# Nanobody variants against the DnaJ J domain

Our target is the J domain of the chaperone protein DnaJ from Gluconacetobacter diazotrophicus.

Target sequence: DYYAVLEVTRDANGDELKKAYRRLAMQYHPDRNPGDASAEARFKEINEAYDILKDEQKRAAYDRFG

Starting nanobody, numbered sequentially along the chain: QVQLQESGGGLVQPGGSLRLSCAASGFNFNYFALGWVRQAPGEGREWVSAIIGRLDETRYADSVKGRFTIARDNVKNTLYLLMDSLKSDDTAVYYCARSANFEPTILEGYTYWGQGTQVTVSS

Every structure and outcome here is a prediction, and none rests on a binding measurement.

## Trial 1: L55I and F102L

We begin with two hydrophobic swaps in the binder, L55I in CDR2 and F102L in CDR3, and the result is inferior by the score. Neither this variant nor the start can be placed reliably on the target, so contacts offer no explanation. The start remains the running best.

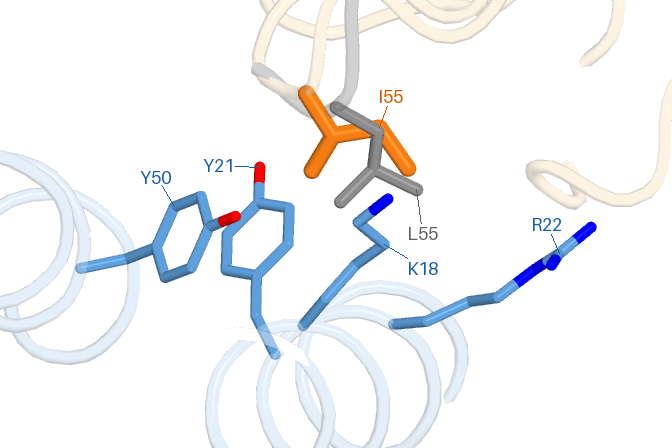
L55I near target K18, Y21, R22 and Y50, with the old side chain gray, the new one orange and target residues blue. Each close-up shows one of several predicted models, with close polar atoms joined by dashes; the description keeps to bonds found in a majority of the models.

## Trial 2: R54M and S99D

R54M in CDR2 with S99D in CDR3 is predicted to be highly advantageous, and we keep both. A defined pose emerges: binder M54 lies against target Y21, N47, Y50 and D51, with a backbone hydrogen bond to target K54. Another backbone hydrogen bond joins binder D99 to target H29. Uncharged methionine plausibly suits this partly aromatic patch better than arginine, although the trial cannot separate the two changes.

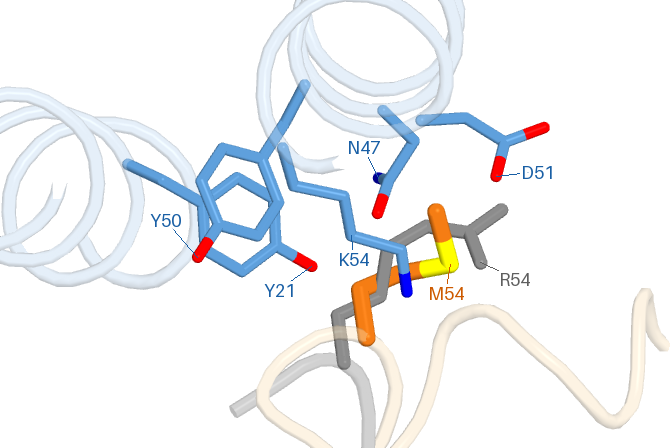
R54M among target Y21, N47, Y50, D51 and K54.

## Trial 3: Y31N

In CDR1, Y31N is predicted to be tolerated, about level with the running best. Asparagine rests on target F43 and N47 just as tyrosine does, which suggests the ring is dispensable in this setting. With no gain, binder Y31 stays.

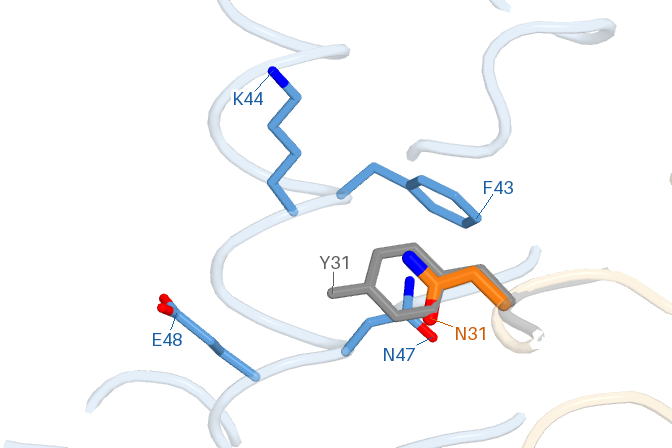
Y31N beside target F43, K44, N47 and E48.

## Trial 4: Y31A and M54Y

Now take Y31A with M54Y: the pair is far inferior by the score. The pose becomes uncertain, along with both residues' contacts on the target helices. Alanine may be too small, or tyrosine too bulky for methionine's place, or both.

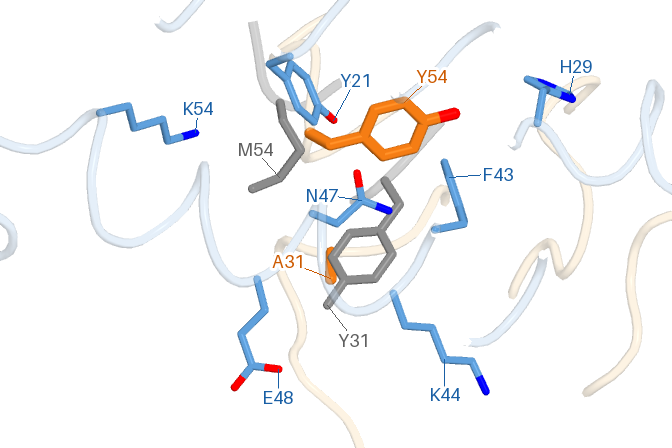
M54Y and Y31A with target Y21, H29, F43, N47 and K54.

## Trial 5: D99S and F102L

Two CDR3 changes, D99S and F102L, give a design that is superior by the score and becomes the running best. Binder F102 contacts target Y21, A25 and H29, whereas leucine settles on R22 and M26, and binder L55 also reaches R22. The restored serine only grazes target H29, and binder Y112 loses its packing on target D31.

Leucine may fit the aliphatic parts of its new partners well, though neither change is isolated. Notice that the pose survives without binder D99, hinting that M54 matters more in trial 2.

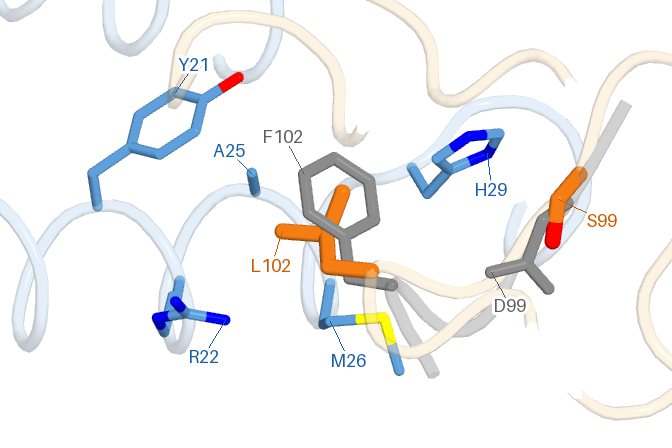
F102L and D99S with target Y21, R22, A25, M26 and H29.

## Trial 6: Y31K

Y31K alone is predicted to be severely damaging. In place of a tyrosine on target F43 and N47, we have a binder with no dependable placement. Since asparagine is tolerated in trial 3, losing the ring seems an incomplete explanation; positive charge near target K44 may be the problem.

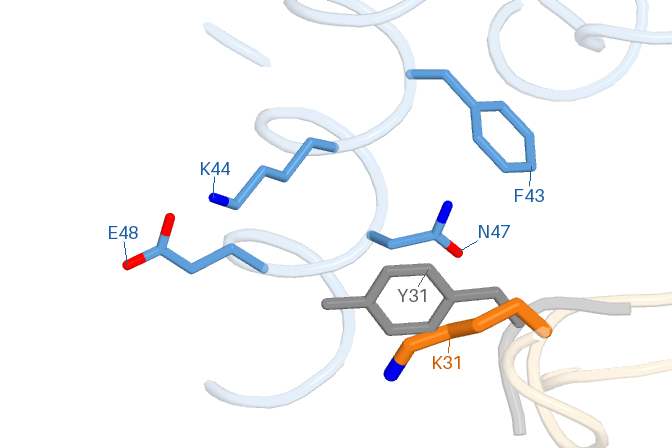
Y31K near target F43, K44, N47 and E48.

## Trial 7: N101G

With N101G in CDR3, the design is inferior by the score. Asparagine's hydrogen bond to target R32 goes, and glycine only brushes M26 and H29. Binder A100 gains a backbone hydrogen bond to H29, but L102 leaves target M26. Glycine may also loosen the loop.

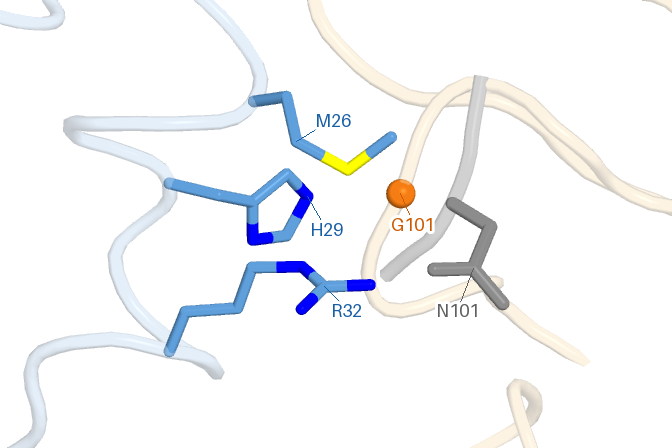
N101G alongside target M26, H29 and R32.

## Trial 8: Y31N and N101G

Combining Y31N with N101G is predicted to be strongly damaging. The original residues engage target F43, N47 and R32; without them, no reliable pose forms. The cost exceeds that of N101G alone, so perhaps binder Y31 matters more once CDR3 is weakened, though the background has also shifted since trial 3.

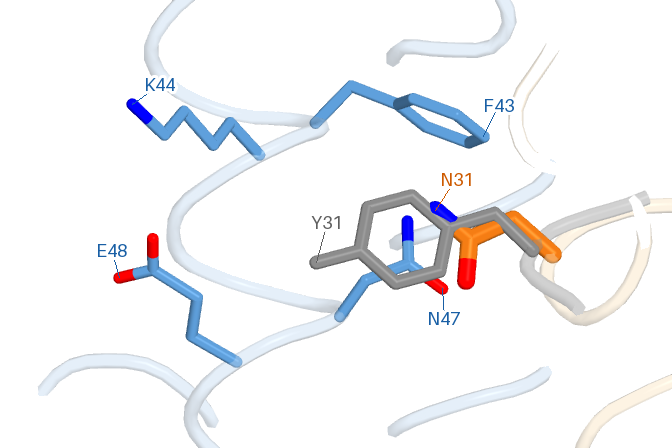
Y31N with target F43, K44, N47 and E48.

## Trial 9: G109E

G109E, further along CDR3, is far superior by the score, and we carry it forward. Glycine has no lasting contact with the target, while glutamate forms a salt bridge with its R32. Binder N101 trades its hydrogen bond to R32 for packing on target M26, and binder L102 lets go of target R22. The likely gain is a charged partner for that loop arginine.

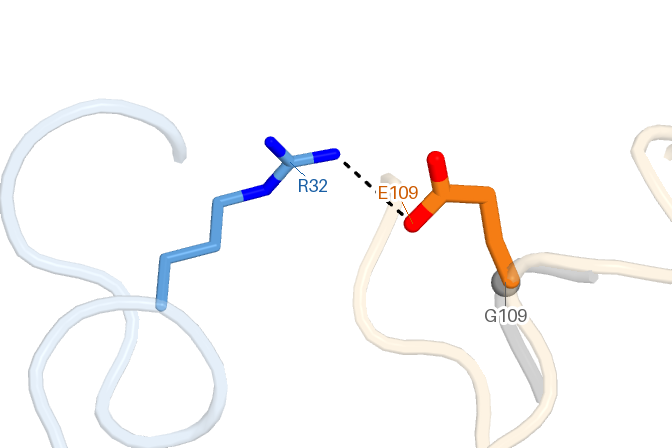
G109E and target R32.

## Trial 10: R98Y and Y112K

Staying in CDR3, R98Y with Y112K is predicted to be very damaging. In the running best, binder R98 forms a salt bridge with target D31, which Y112 scarcely reaches. The variant has no trustworthy pose. Losing that bridge is the natural suspect, but the lysine could contribute too.

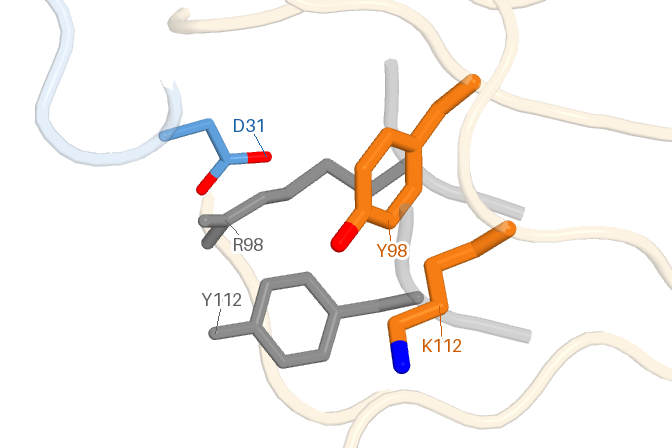
R98Y and Y112K near target D31.

## Trial 11: R59E and N101D

R59E in CDR2 and N101D in CDR3 together are inferior by the score. Binder R59 sits close to the like-charged target R22, yet its replacement finds no steady partner. Binder D101 only skims target M26 and R32, where asparagine packs against M26. Elsewhere, binder Y31 gains target K44, while L102 and E103 engage target R22, the latter through a salt bridge. Weaker packing, or a second acid competing with binder E109, might outweigh these gains.

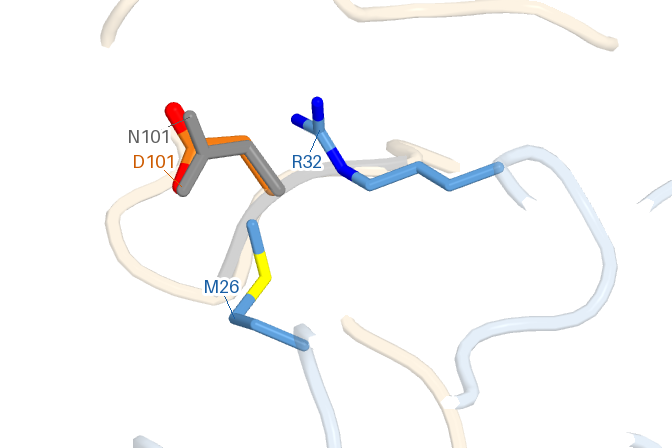
N101D beside target M26 and R32.

## Trial 12: A100N and T111R

The CDR3 pair A100N and T111R is far inferior by the score. Binder N100 still leans on target D31 but lacks alanine's backbone hydrogen bond to R32. Arginine at 111 loses threonine's hydrogen bond to D31 and hardly meets it. Although binder L102 regains target R22, larger side chains seem to fit poorly against this loop.

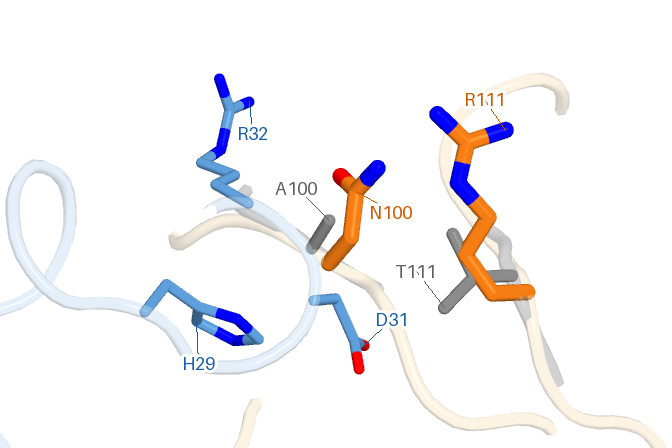
A100N and T111R with target H29, D31 and R32.

## Trial 13: F32S and L55W

F32S in CDR1 with L55W in CDR2 is predicted to be severely damaging. Binder F32 normally covers target H29, P30 and F43, and L55 nestles among target K18, Y21, R22 and Y50. The variant cannot be placed with confidence. Serine may leave a gap and tryptophan may crowd its neighbours, but we cannot divide the blame.

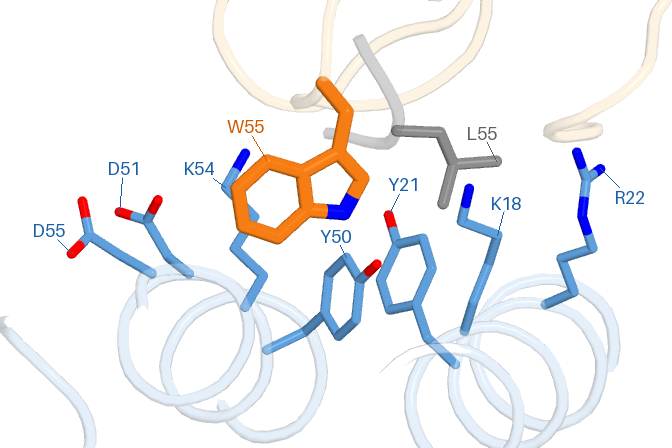
L55W, laid onto the earlier design's pose, near target K18, Y21, R22 and Y50.

## Trial 14: M54K

On its own, M54K is far inferior by the score. Yet the lysine keeps methionine's partners and adds a salt bridge to target D51, while binder L102 and E103 gain interactions with target R22. The contacts do not explain this result. One possibility is that stripping water from a charge beside target Y21 and Y50 costs more than the bridge repays.

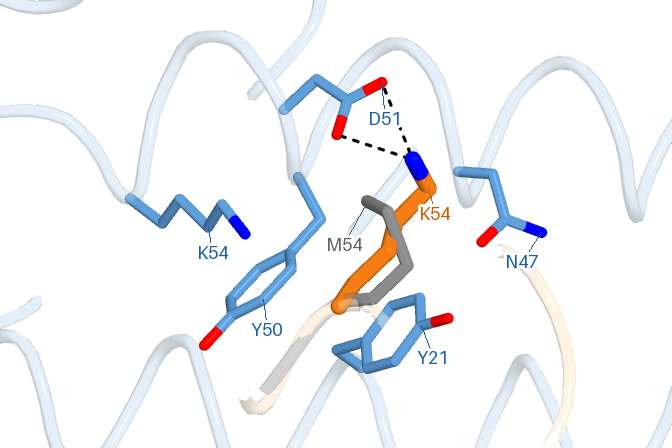
Binder M54K among target Y21, N47, Y50, D51 and K54.

## Trial 15: M54A and A100H

M54A with A100H is predicted to be highly damaging. Alanine at 54 keeps the target tyrosines and the backbone hydrogen bond but no longer reaches N47 or D51. Histidine adds a hydrogen bond to target D31, but target R32 loses both its backbone bond with binder position 100 and its salt bridge with E109. Either site could account for the drop.

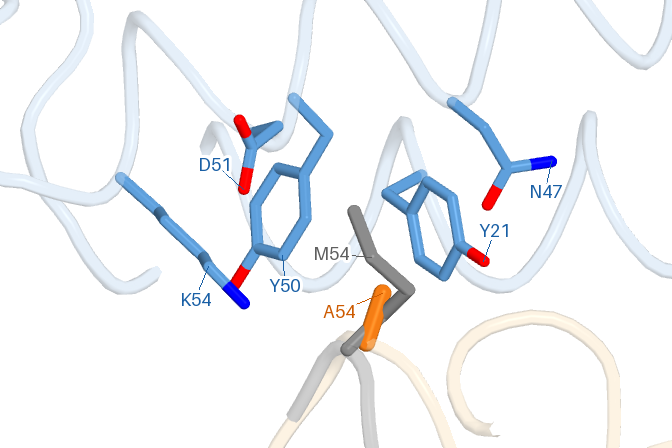
M54A with target Y21, N47, Y50, D51 and K54.

## Trial 16: E109Y

E109Y gives a design inferior by the score. Tyrosine finds no stable contact to replace the salt bridge with target R32. Binder N101 and L102 both leave target M26, with L102 shifting to R22. This supports the idea that position 109 contributes through charge more than bulk.

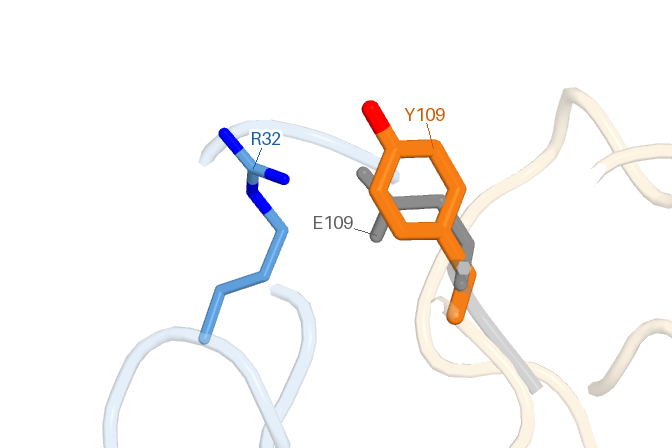
E109Y near target R32.

## Trial 17: F32Y and Y112H

F32Y with Y112H is predicted to be strongly damaging. Binder Y32 keeps target H29 and hydrogen-bonds to D31, but gives up P30 and F43, and H112 makes no steady contact. Binder Y31, A100 and L102 pick up contacts with target H29 or R22. However, the hydrogen bonds from binder A100 and T111 disappear, as does N101's packing on target M26. The added hydroxyl may redirect the ring, though the histidine could share responsibility.

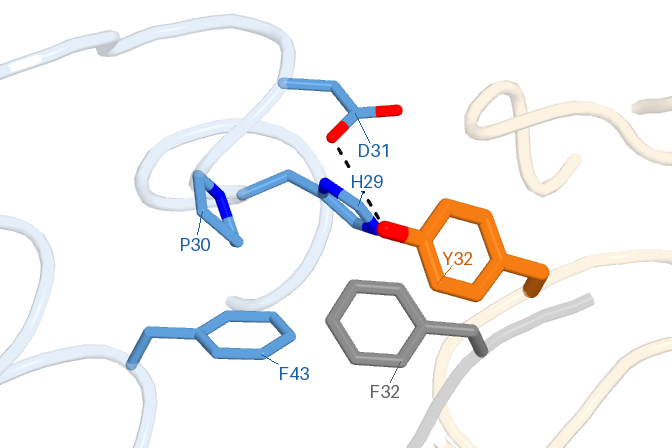
F32Y beside target H29, P30, D31 and F43.

## R54M, F102L and G109E together

The overall best is the design from trial 9, which differs from the start by R54M, F102L and G109E. It is far superior to the start by the score, and its interface is confidently predicted.

Its sequence: QVQLQESGGGLVQPGGSLRLSCAASGFNFNYFALGWVRQAPGEGREWVSAIIGMLDETRYADSVKGRFTIARDNVKNTLYLLMDSLKSDDTAVYYCARSANLEPTILEEYTYWGQGTQVTVSS

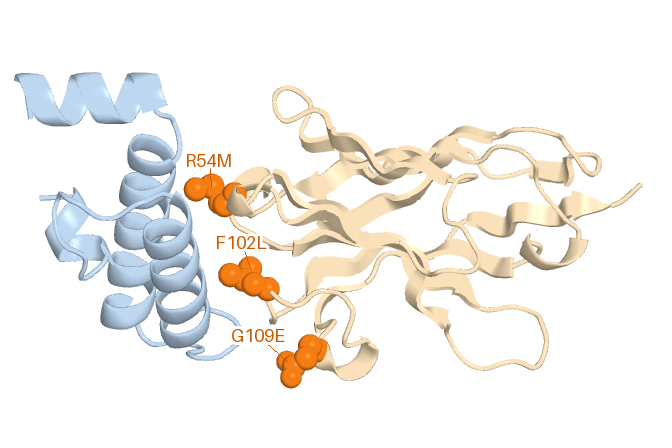
The whole complex, with the target pale blue, the binder pale orange and side chains that differ from the start as orange spheres.

So what does this target want? On its helices, the predictions favor flexible hydrophobic side chains: binder M54 and L55 against target Y21 and Y50, and L102, alongside N101, on target M26. Acids border this patch, with binder D56 pairing with target K54, and E57 with target K18 and R22. In CDR1, the favored design lays F32 across target H29, P30 and F43, and Y31 on target F43 and N47.

At the target's loop, the predictions favor complementary charges: binder R98 for target D31, and binder E109 for target R32. The binder's small A100 and T111 supply hydrogen bonds beside them.

The predictions argue against lysine at binder position 31 or 54, glycine at 101 and losing the acid at 109. Less directly, paired changes caution against resizing positions 32, 54 and 55, enlarging 100 and 111, or removing R98. They favor charge pairing at the loop and an uncharged methionine against the target's tyrosines, even where a salt bridge is on offer.